# Supplementary Note: Mutational Series of an Antibody Fv against an EF-Tu/EF1A C-Terminal Domain-Containing Protein

Target, a bacterial translation elongation factor EF-Tu/EF1A C-terminal domain-containing protein: MFSFTDNLDIVDNKPIVVLAKIAMAPTDKGGRIGPFTKGLRPNHNFGSEEDRIFYIGQIEVPESEWVYPGETRELSITFLNARGLAEMLTPGRTWRIQEGPKLIGTGTVIAIE

Parent sequence, an antibody Fv with heavy (VH) and light (VL) variable domains: VH: QVQLQESGPGLVAPSQSLSITCTVSGFSLTTFDVNWVRQPPGKGLEWLGMIDYLGNTAYNSALKSRLSISKDNSKSQVFLKMNSLHTDDTARYYCARFEFLKGFYWGQGTTLTVSS VL: DIVLTQSPASLSASVGETVTITCRASGNINNLFAWYQQKQGKSPQLLVYYADELADGVPSRFSGSGSGTQYSLKINSLQPEDFGSYYCQHLLLYPTTFGGGTKLEIK

In silico complex, binder last:
């Protein structure tokens, strides 16, 4: 579930599934302390660092796999289809992946599923 | 295998404080939100509050002044504290994992009786 | 806060009948919505999620429908094991809330 800092203007009852290159920041460069697996739902920022536009999406990691700080993986992201999101989800689009103010990685759209 | 197990005191006097522990296994508190829900005997479900994977909390507005939720990620434990107990707080207390787009995966619950 | 008004509060039906339980939200919840079944003495179990998706292992006689502010759970060809309580929940944002429940009794 979500907060008022998230874009809750959902315009379609079907999520958008995106294949993306997910590059996790190393721990010593401000990334997460530990790895993650199935279930992570960080903040997705498609705006500038100062113009926060947060979209709701779960990073899909196969059960029993772990993604470590410093890794780059091709992973699916399941986004809630909020107003404005579908127009931004085009191949090559990049965005910031955050936990609050902390930049934990970046995403780059590969394909829309 | 995902499991949530609640443990608490069973019986507490009015005006005292409740402390219930939710011990989880099969998932990490650093990636999932945990919610608390209670159910008085013969009555419906009442959401109490949550702690998200980052440690932010939210509470039922009617109970907010009496509730505190915290966790210890390294021990896989989530804690519910409720102050100033009344007999109307008698209920079965559940912790639940939030599943994105799905809903709650529930523990078995633990019964609290508030009685003199 | 989003309020869920669930109806009916109680319902009696015979084995083989079809029943419908409804849940109305005070604001649009965009299918971020679940139904739970709770048998006597047990924890709630997820039955339907995202308004119309069946949880794993749930028989096809159950179906969910609706959008926006209006949602329904339908049980076709009611079986003896279907008696118990049913709850709706919105999952749009915290605070999440539940409907008041429907107790389904088999005649």
């Amino acid at each position: 579930m979500f907060s008022f800092t998230d874009n809750l203007d959902i315009v379609d009852n079907k999520p958008i599934v995106v294949l993306a290159k997910i590059a996790m920041a190393p721990t010593d460069k401000g990334g997460r302390i530990g790895p993650f697996t199935k279930g992570l739902r960080p903040n997705h920022n498609f705006g500038s660092e100062e113009d926060r536009i947060f979209y709701i999406g779960q990073i899909e990691v196969p059960e029993s796999e772990w993604v470590y700080p410093g890794e780059t993986r091709e992973l699916s992201i399941t986004f809630l289809n909020a107003r404005g999101l579908a127009e931004m989800l085009t191949p090559g689009r990049t965005w910031r992946i955050q936990e609050g103010p902390k930049l934990i990685g970046t995403g780059t759209v590969i394909a829309i599923e | 295998q995902v499991q949530l197990q609640e443990s608490g005191p069973g019986l507490v006097a009015p005006s005292q404080s409740l402390s219930i522990t939710c011990t989880v296994s099969g998932f990490s508190l650093t990636t999932f939100d945990v919610n608390w829900v209670r159910q008085p005997p013969g009555k419906g479900l009442e959401w109490l509050g949550m702690i998200d994977y980052l440690g932010n909390t939210a509470y039922n507005s009617a109970l907010k002044s009496r509730l505190s939720i915290s966790k210890d990620n390294s021990k896989s434990q989530v804690f519910l504290k409720m102050n100033s107990l009344h007999t109307d707080d008698t209920a079965r207390y559940y912790c639940a994992r939030f599943e994105f787009l799905k809903g709650f995966y529930w523990g078995q619950g633990t019964t609290l009786t508030v009685s003199s | 806060d989003i309020v869920l008004t669930q109806s009916p509060a109680s319902l009696s039906a015979s084995v083989g009948e079809t029943v419908t339980i409804t849940c109305r939200a005070s604001g649009n919840i965009n299918n971020l919505f679940a139904w739970y079944q709770q048998k006597q003495g047990k924890s709630p179990q997820l039955l339907v999620y995202y308004a119309d998706e069946l949880a794993d292992g749930v028989p096809s006689r159950f179906s969910g429908s609706g959008s926006g502010t209006q949602y329904s759970l339908k049980i076709n060809s009611l079986q003896p094991e279907d008696f118990g309580s049913y709850y709706c929940q919105h999952l749009l944002l915290y605070p999440t809330t539940f409907g008041g429940g429907t107790k389904l009794e088999i005649k």

The structures here are computed, and the binding outcomes are scored from them; nothing has been measured.

## 1. VH N35Y

Were the binder to take on N35Y in VH, the predicted result would be essentially no change in binding. Position 35 (numbered sequentially along each chain) lies in CDR-H1, where N35 only grazes the target's M1. Y35 makes no lasting contact with the target, and VH Y53 loses its contact with the target's R41. The original residue contributes little here, which probably explains the small effect. The parent sequence is retained.

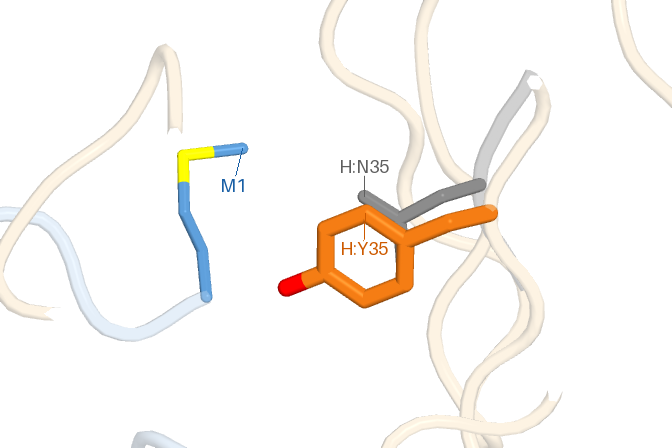
Close-up of VH N35Y with the target's M1, showing the old side chain in gray, the new one in orange and the target in blue. The close-ups each come from a single predicted structure, whose polar contacts are dashed; a bond that most other predictions lack is treated as absent in the text.

## 2. VH T31K

Introducing T31K into VH is predicted to lower binding to the target by a large margin. In the parent sequence, T31 of CDR-H1 sits against the target's F36 and L40. The model finds no reliable placement for K31, so its new contacts cannot be described. A long, charged side chain is probably a poor match for these two hydrophobic residues. The parent sequence stands.

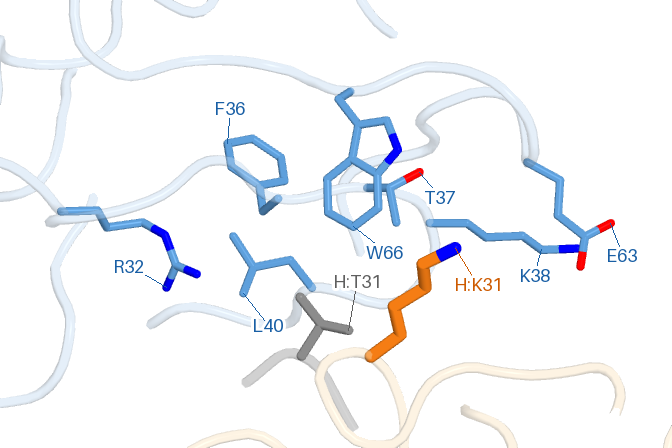
Close-up of VH T31K with the target's R32, F36, T37, K38, L40, E63 and W66.

## 3. VL E53D

With E53D tried in VL, binding to the target holds about steady, per model. E53 belongs to CDR-L2 and lightly touches the target's K14. D53 keeps the negative charge on a shorter side chain and has no stable contact with the target. The lost touch was slight to begin with, which may be why the prediction hardly moves. The mutation is not carried forward.

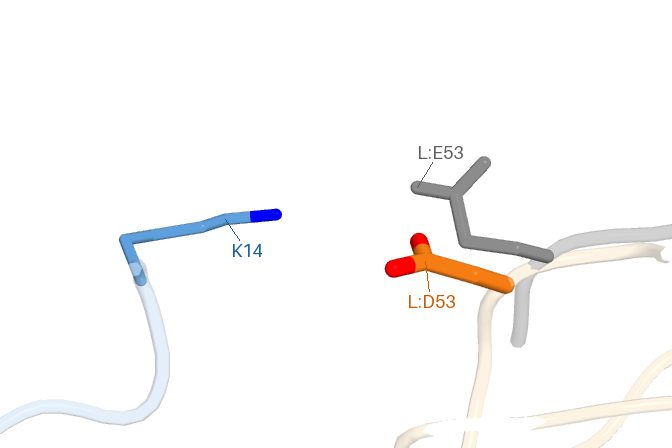
Close-up of VL E53D with the target's K14.

## 4. VL L91M

On this prediction, L91M in VL would make binding no different, or nearly so. L91, in CDR-L3, rests against the target's M1; M91 makes only marginal contact with M1 and F2. Both side chains are hydrophobic and of similar size, a likely reason for the near-neutral outcome. The parent sequence keeps L91.

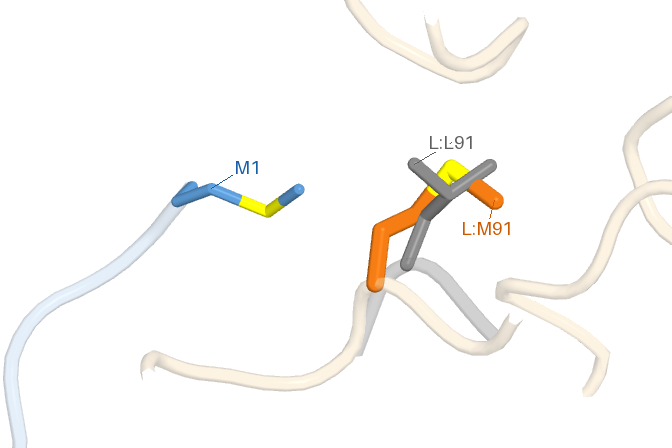
Close-up of VL L91M with the target's M1.

## 5. VL T96D

The mutation T96D in VL is flagged as probably tighter than the parent sequence, a plain predicted gain. Position 96 is in CDR-L3, and the residue there lies against the target's M1 both before and after the change. The mutation introduces a negative charge, but the listed contacts do not show why that should help. The mutant becomes the new parent sequence.

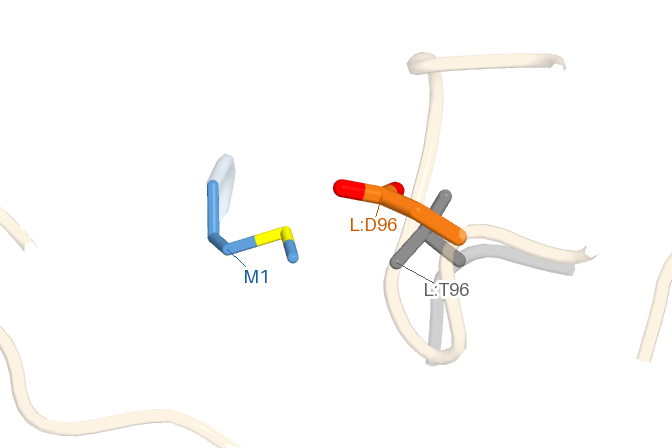
Close-up of VL T96D with the target's M1.

## 6. VH Y53V

Were the binder to take on Y53V in VH, the predicted result would be a large loss of binding. Y53 of CDR-H2 covers the target's L40, R41 and E99, and also hydrogen-bonds to E99. V53 has neither the aromatic ring nor the hydroxyl, and the model does not place it with confidence. Without a hydroxyl, valine's side chain cannot replace the hydrogen bond, which probably contributes to the loss. The parent sequence keeps Y53.

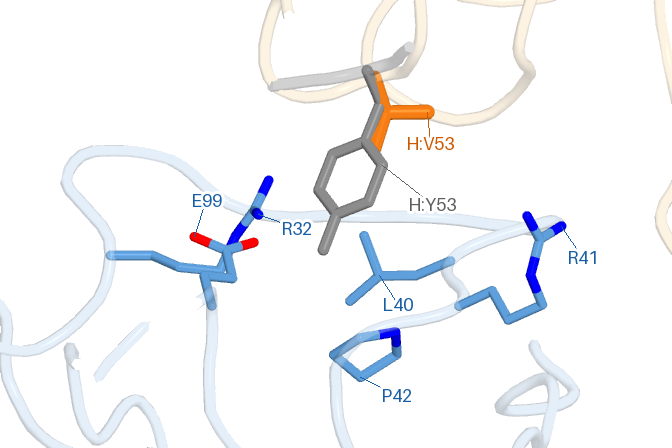
Close-up of VH Y53V, laid onto the earlier design's pose, with the target's R32, L40, R41, P42 and E99.

## 7. VH L101F

Introducing L101F into VH is predicted to lower binding to the target severely. L101, in CDR-H3, sits against the target's P15. F101 keeps that contact and adds T78 and L80, so the contacts alone would suggest the opposite outcome. The bulkier ring may carry a cost that a contact list does not show, but this remains a guess. The mutation is dropped.

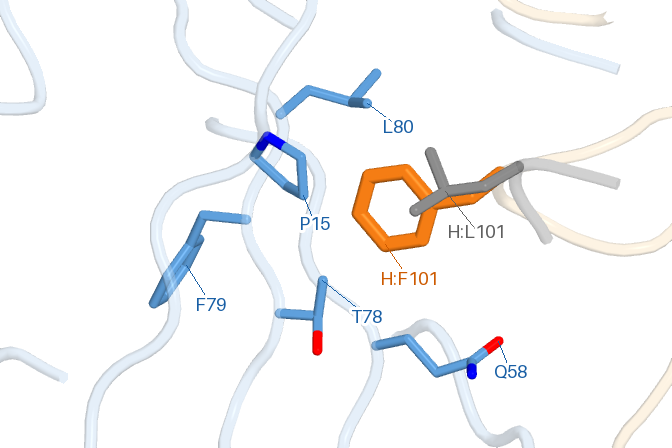
Close-up of VH L101F with the target's P15, Q58, T78, F79 and L80.

## 8. VH Y53F

With Y53F tried in VH, binding to the target drops sharply, per model. This mutant returns to the CDR-H2 tyrosine that contacts the target's L40, R41 and E99 and hydrogen-bonds to E99. F53 retains the aromatic ring and lacks only the hydroxyl, yet its placement is again uncertain. The lost hydrogen bond to E99 is the likeliest reason, and it fits the valine mutant too. Y53 remains in the parent sequence.

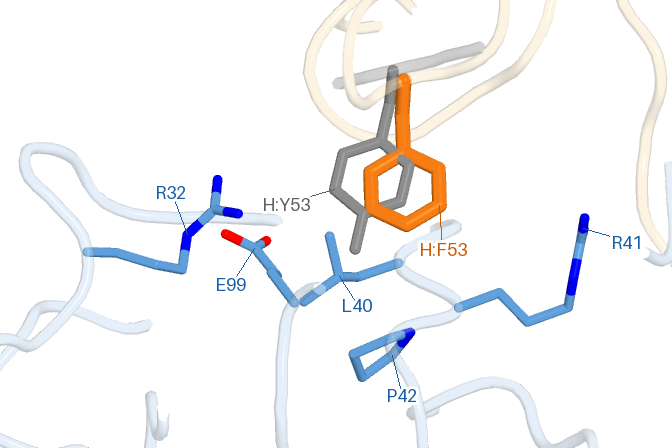
Close-up of VH Y53F, laid onto the earlier design's pose, with the target's R32, L40, R41, P42 and E99.

## 9. VH L54F

On this prediction, L54F in VH would make binding weaker, by a clear but not extreme amount. L54 neighbors Y53 in CDR-H2 and rests against the target's E99. F54 touches the same residue, so the contacts do not account for the decline. The larger aromatic side chain may simply fit less well. The parent sequence is unchanged.

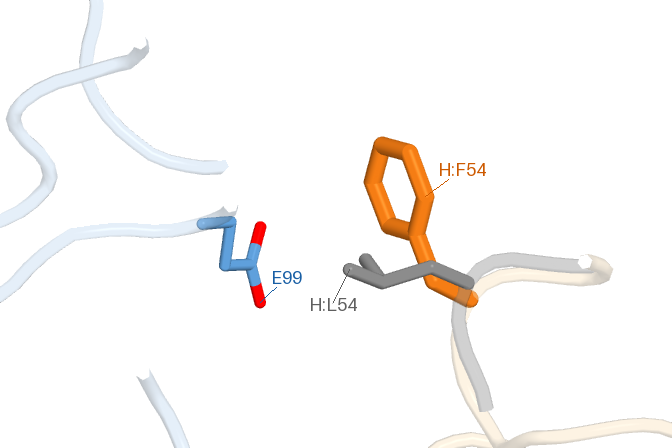
Close-up of VH L54F with the target's E99.

## 10. VH N35T

The mutation N35T in VH is flagged as probably indistinguishable from the parent sequence. In CDR-H1, T35 brushes the target's M1 just as N35 does. Elsewhere, VH T31 gains contact with the target's G39, while VH F32 loses K38 and VH L101 loses P15. As with tyrosine at this position, the weak original contact probably leaves little to gain or lose. The mutation is not adopted.

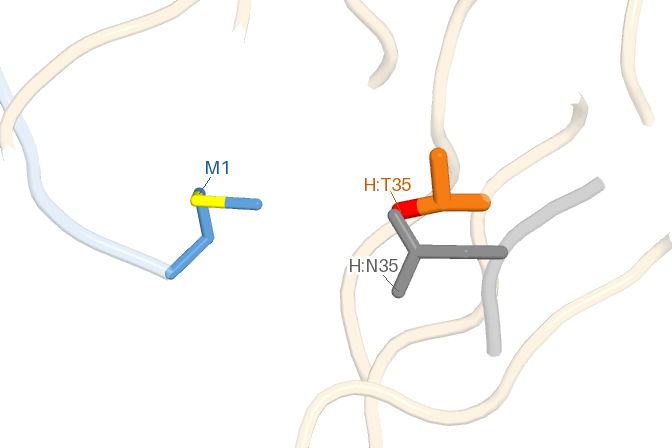
Close-up of VH N35T with the target's M1.

## 11. VL L32I

Were the binder to take on L32I in VL, the predicted result would be almost no change in binding. L32, in CDR-L1, lies against the target's L80, and I32 does the same. The two side chains are hydrophobic isomers, so a near-neutral result is unsurprising. The model also brings VH R97 close to the target's K38, a pairing of like charges, without a noticeable shift in the prediction. The parent sequence keeps L32.

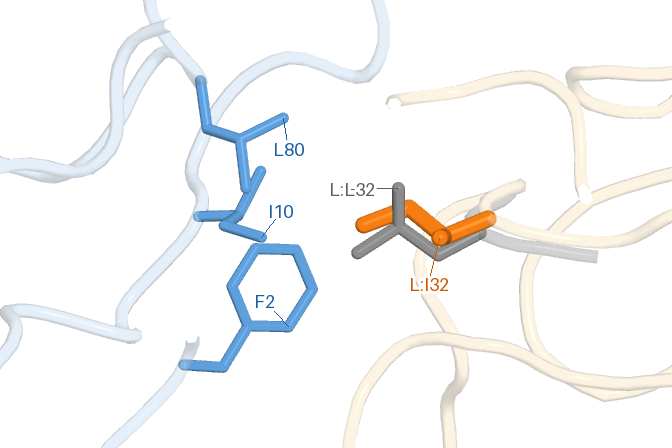
Close-up of VL L32I with the target's F2, I10 and L80.

## 12. VH D33L

Introducing D33L into VH is predicted to lower binding to the target drastically. D33 of CDR-H1 forms a salt bridge with the target's R41. Leucine is uncharged and cannot form one, which probably explains much of the loss. The model gives no trustworthy position for L33, so any replacement contacts are unknown. D33 stays.

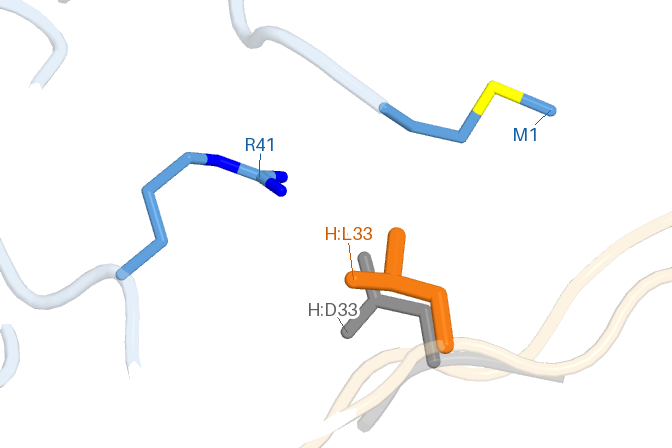
Close-up of VH D33L, laid onto the earlier design's pose, with the target's M1 and R41.

## 13. VH F98Y

With F98Y tried in VH, binding to the target holds roughly steady, per model. F98, in CDR-H3, rests against the target's R41. Y98 has only faint contact with M1, F2 and R41, while VH F100 gains contact with the target's G57. Tyrosine preserves the aromatic ring and adds a hydroxyl, a modest change that may explain the similar prediction. The parent sequence retains F98.

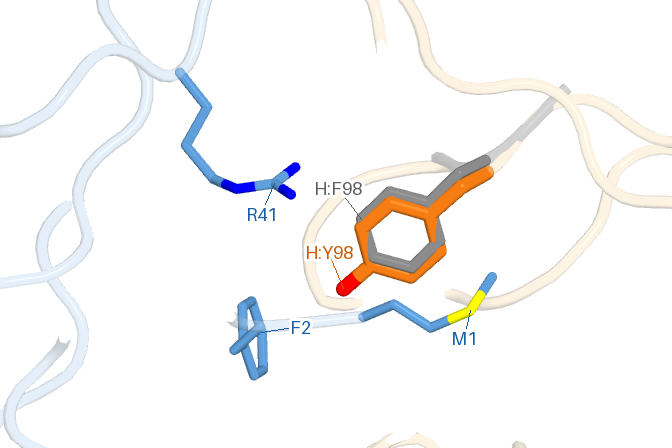
Close-up of VH F98Y with the target's M1, F2 and R41.

## 14. VL L91F

On this prediction, L91F in VL would make binding stronger, a plain gain. In the current parent sequence, L91 of CDR-L3 just brushes the target's F2. F91 has no steady contact with the target at all, while VH T31 gains contact with the target's G39. That distant gain is not enough to establish a cause, so the improvement remains unexplained. The mutation is carried forward into a new parent sequence.

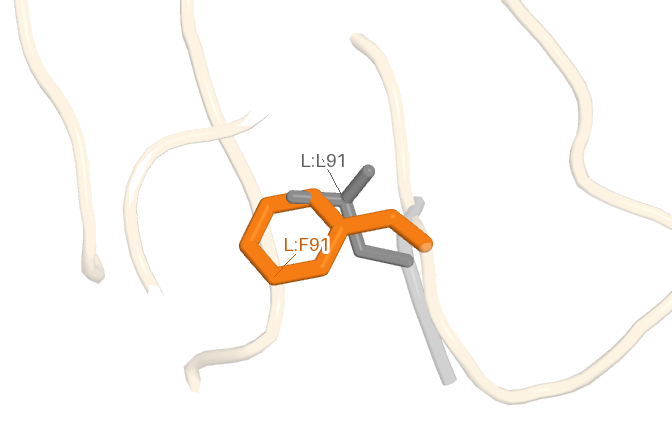
Close-up of VL L91F, with no target residue close enough to be drawn.

## 15. VH T31I

The mutation T31I in VH is flagged as probably tighter than the parent sequence, again by a plain margin. T31 of CDR-H1 touches the target's G39 and L40; I31 reaches F36, T37, G39 and L40. Isoleucine is larger and more hydrophobic than threonine, which probably suits the surface around F36 and L40. The mutant becomes the parent sequence.

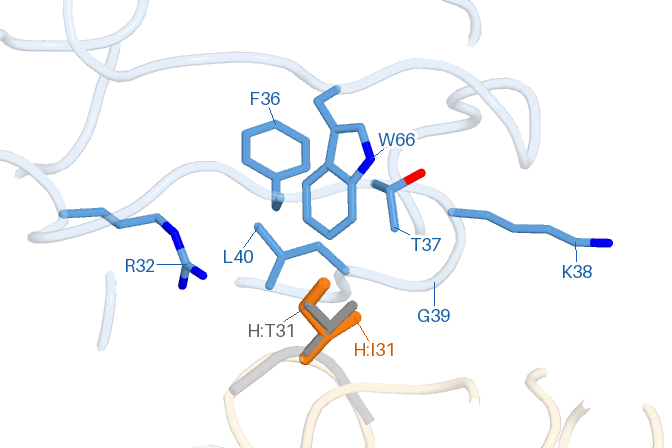
Close-up of VH T31I with the target's R32, F36, T37, K38, G39, L40 and W66.

## 16. VH I31S

Were the binder to take on I31S in VH, the predicted result would be a large loss of binding. I31 lies firmly against the target's F36, T37, G39 and L40. S31 only skims these residues and K38, and VL N30 loses its side-chain hydrogen bond to the backbone of the target's I10. Serine is small and polar, so the loss of hydrophobic contact is a likely contributor. I31 is kept.

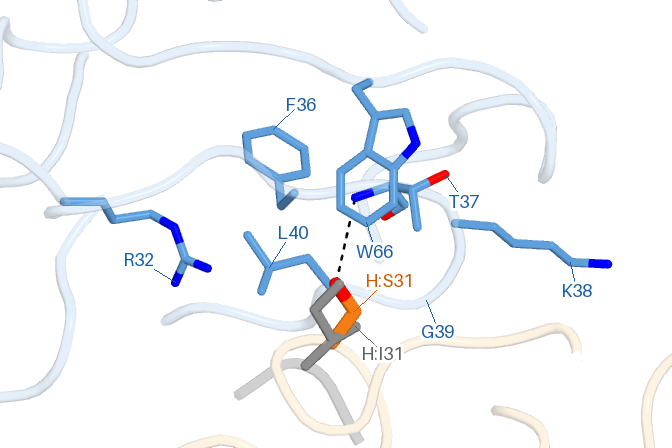
Close-up of VH I31S with the target's R32, F36, T37, K38, G39, L40 and W66.

## Final design

The overall best is the parent sequence carrying VL T96D, VL L91F and VH T31I, predicted to bind far better than the starting design.

Final sequence, VH and VL: VH: QVQLQESGPGLVAPSQSLSITCTVSGFSLTIFDVNWVRQPPGKGLEWLGMIDYLGNTAYNSALKSRLSISKDNSKSQVFLKMNSLHTDDTARYYCARFEFLKGFYWGQGTTLTVSS VL: DIVLTQSPASLSASVGETVTITCRASGNINNLFAWYQQKQGKSPQLLVYYADELADGVPSRFSGSGSGTQYSLKINSLQPEDFGSYYCQHFLLYPDTFGGGTKLEIK

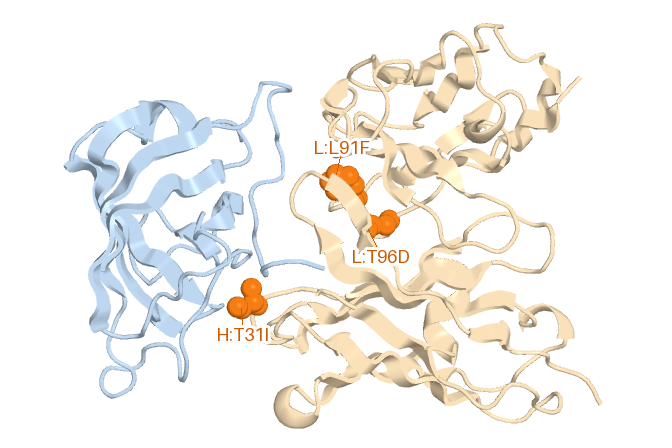
The whole final complex, with the target in pale blue, the binder in pale orange and the side chains that differ from the start as orange spheres.

## What this target wants from a binder

The predictions favor a VH-centered interface around the target's F36 to R41 and E99. At VH 31 they favor a hydrophobic side chain: isoleucine surpasses threonine, while lysine and serine are each far worse than the residue they replace. VH 33 calls for an acid facing R41, since leucine forfeits the salt bridge. VH 53 calls for tyrosine, complete with its hydroxyl, because both phenylalanine and valine fall far behind.

Leucine is favored at VH 54 and VH 101. Phenylalanine is worse at the first and far worse at the second, so added bulk is best avoided at both, even where it brings more contacts. In the final model, VH F100 also covers R41, I56, Q58, T78 and L80, and the side chains of VL N30 and VL Y50 hydrogen-bond to the backbone of I10 and N13, respectively. These three positions are untested, so keeping them is a cautious choice.

VH 35, VH 98, VL 32 and VL 53 tolerate the substitutions tried and offer no predicted gain from them. At VL 96, aspartate is favored over threonine. At VL 91, phenylalanine is favored over leucine, while methionine, tried before T96D was in place, is about neutral. The contacts explain neither gain, so both are better treated as observations about this design than as general rules.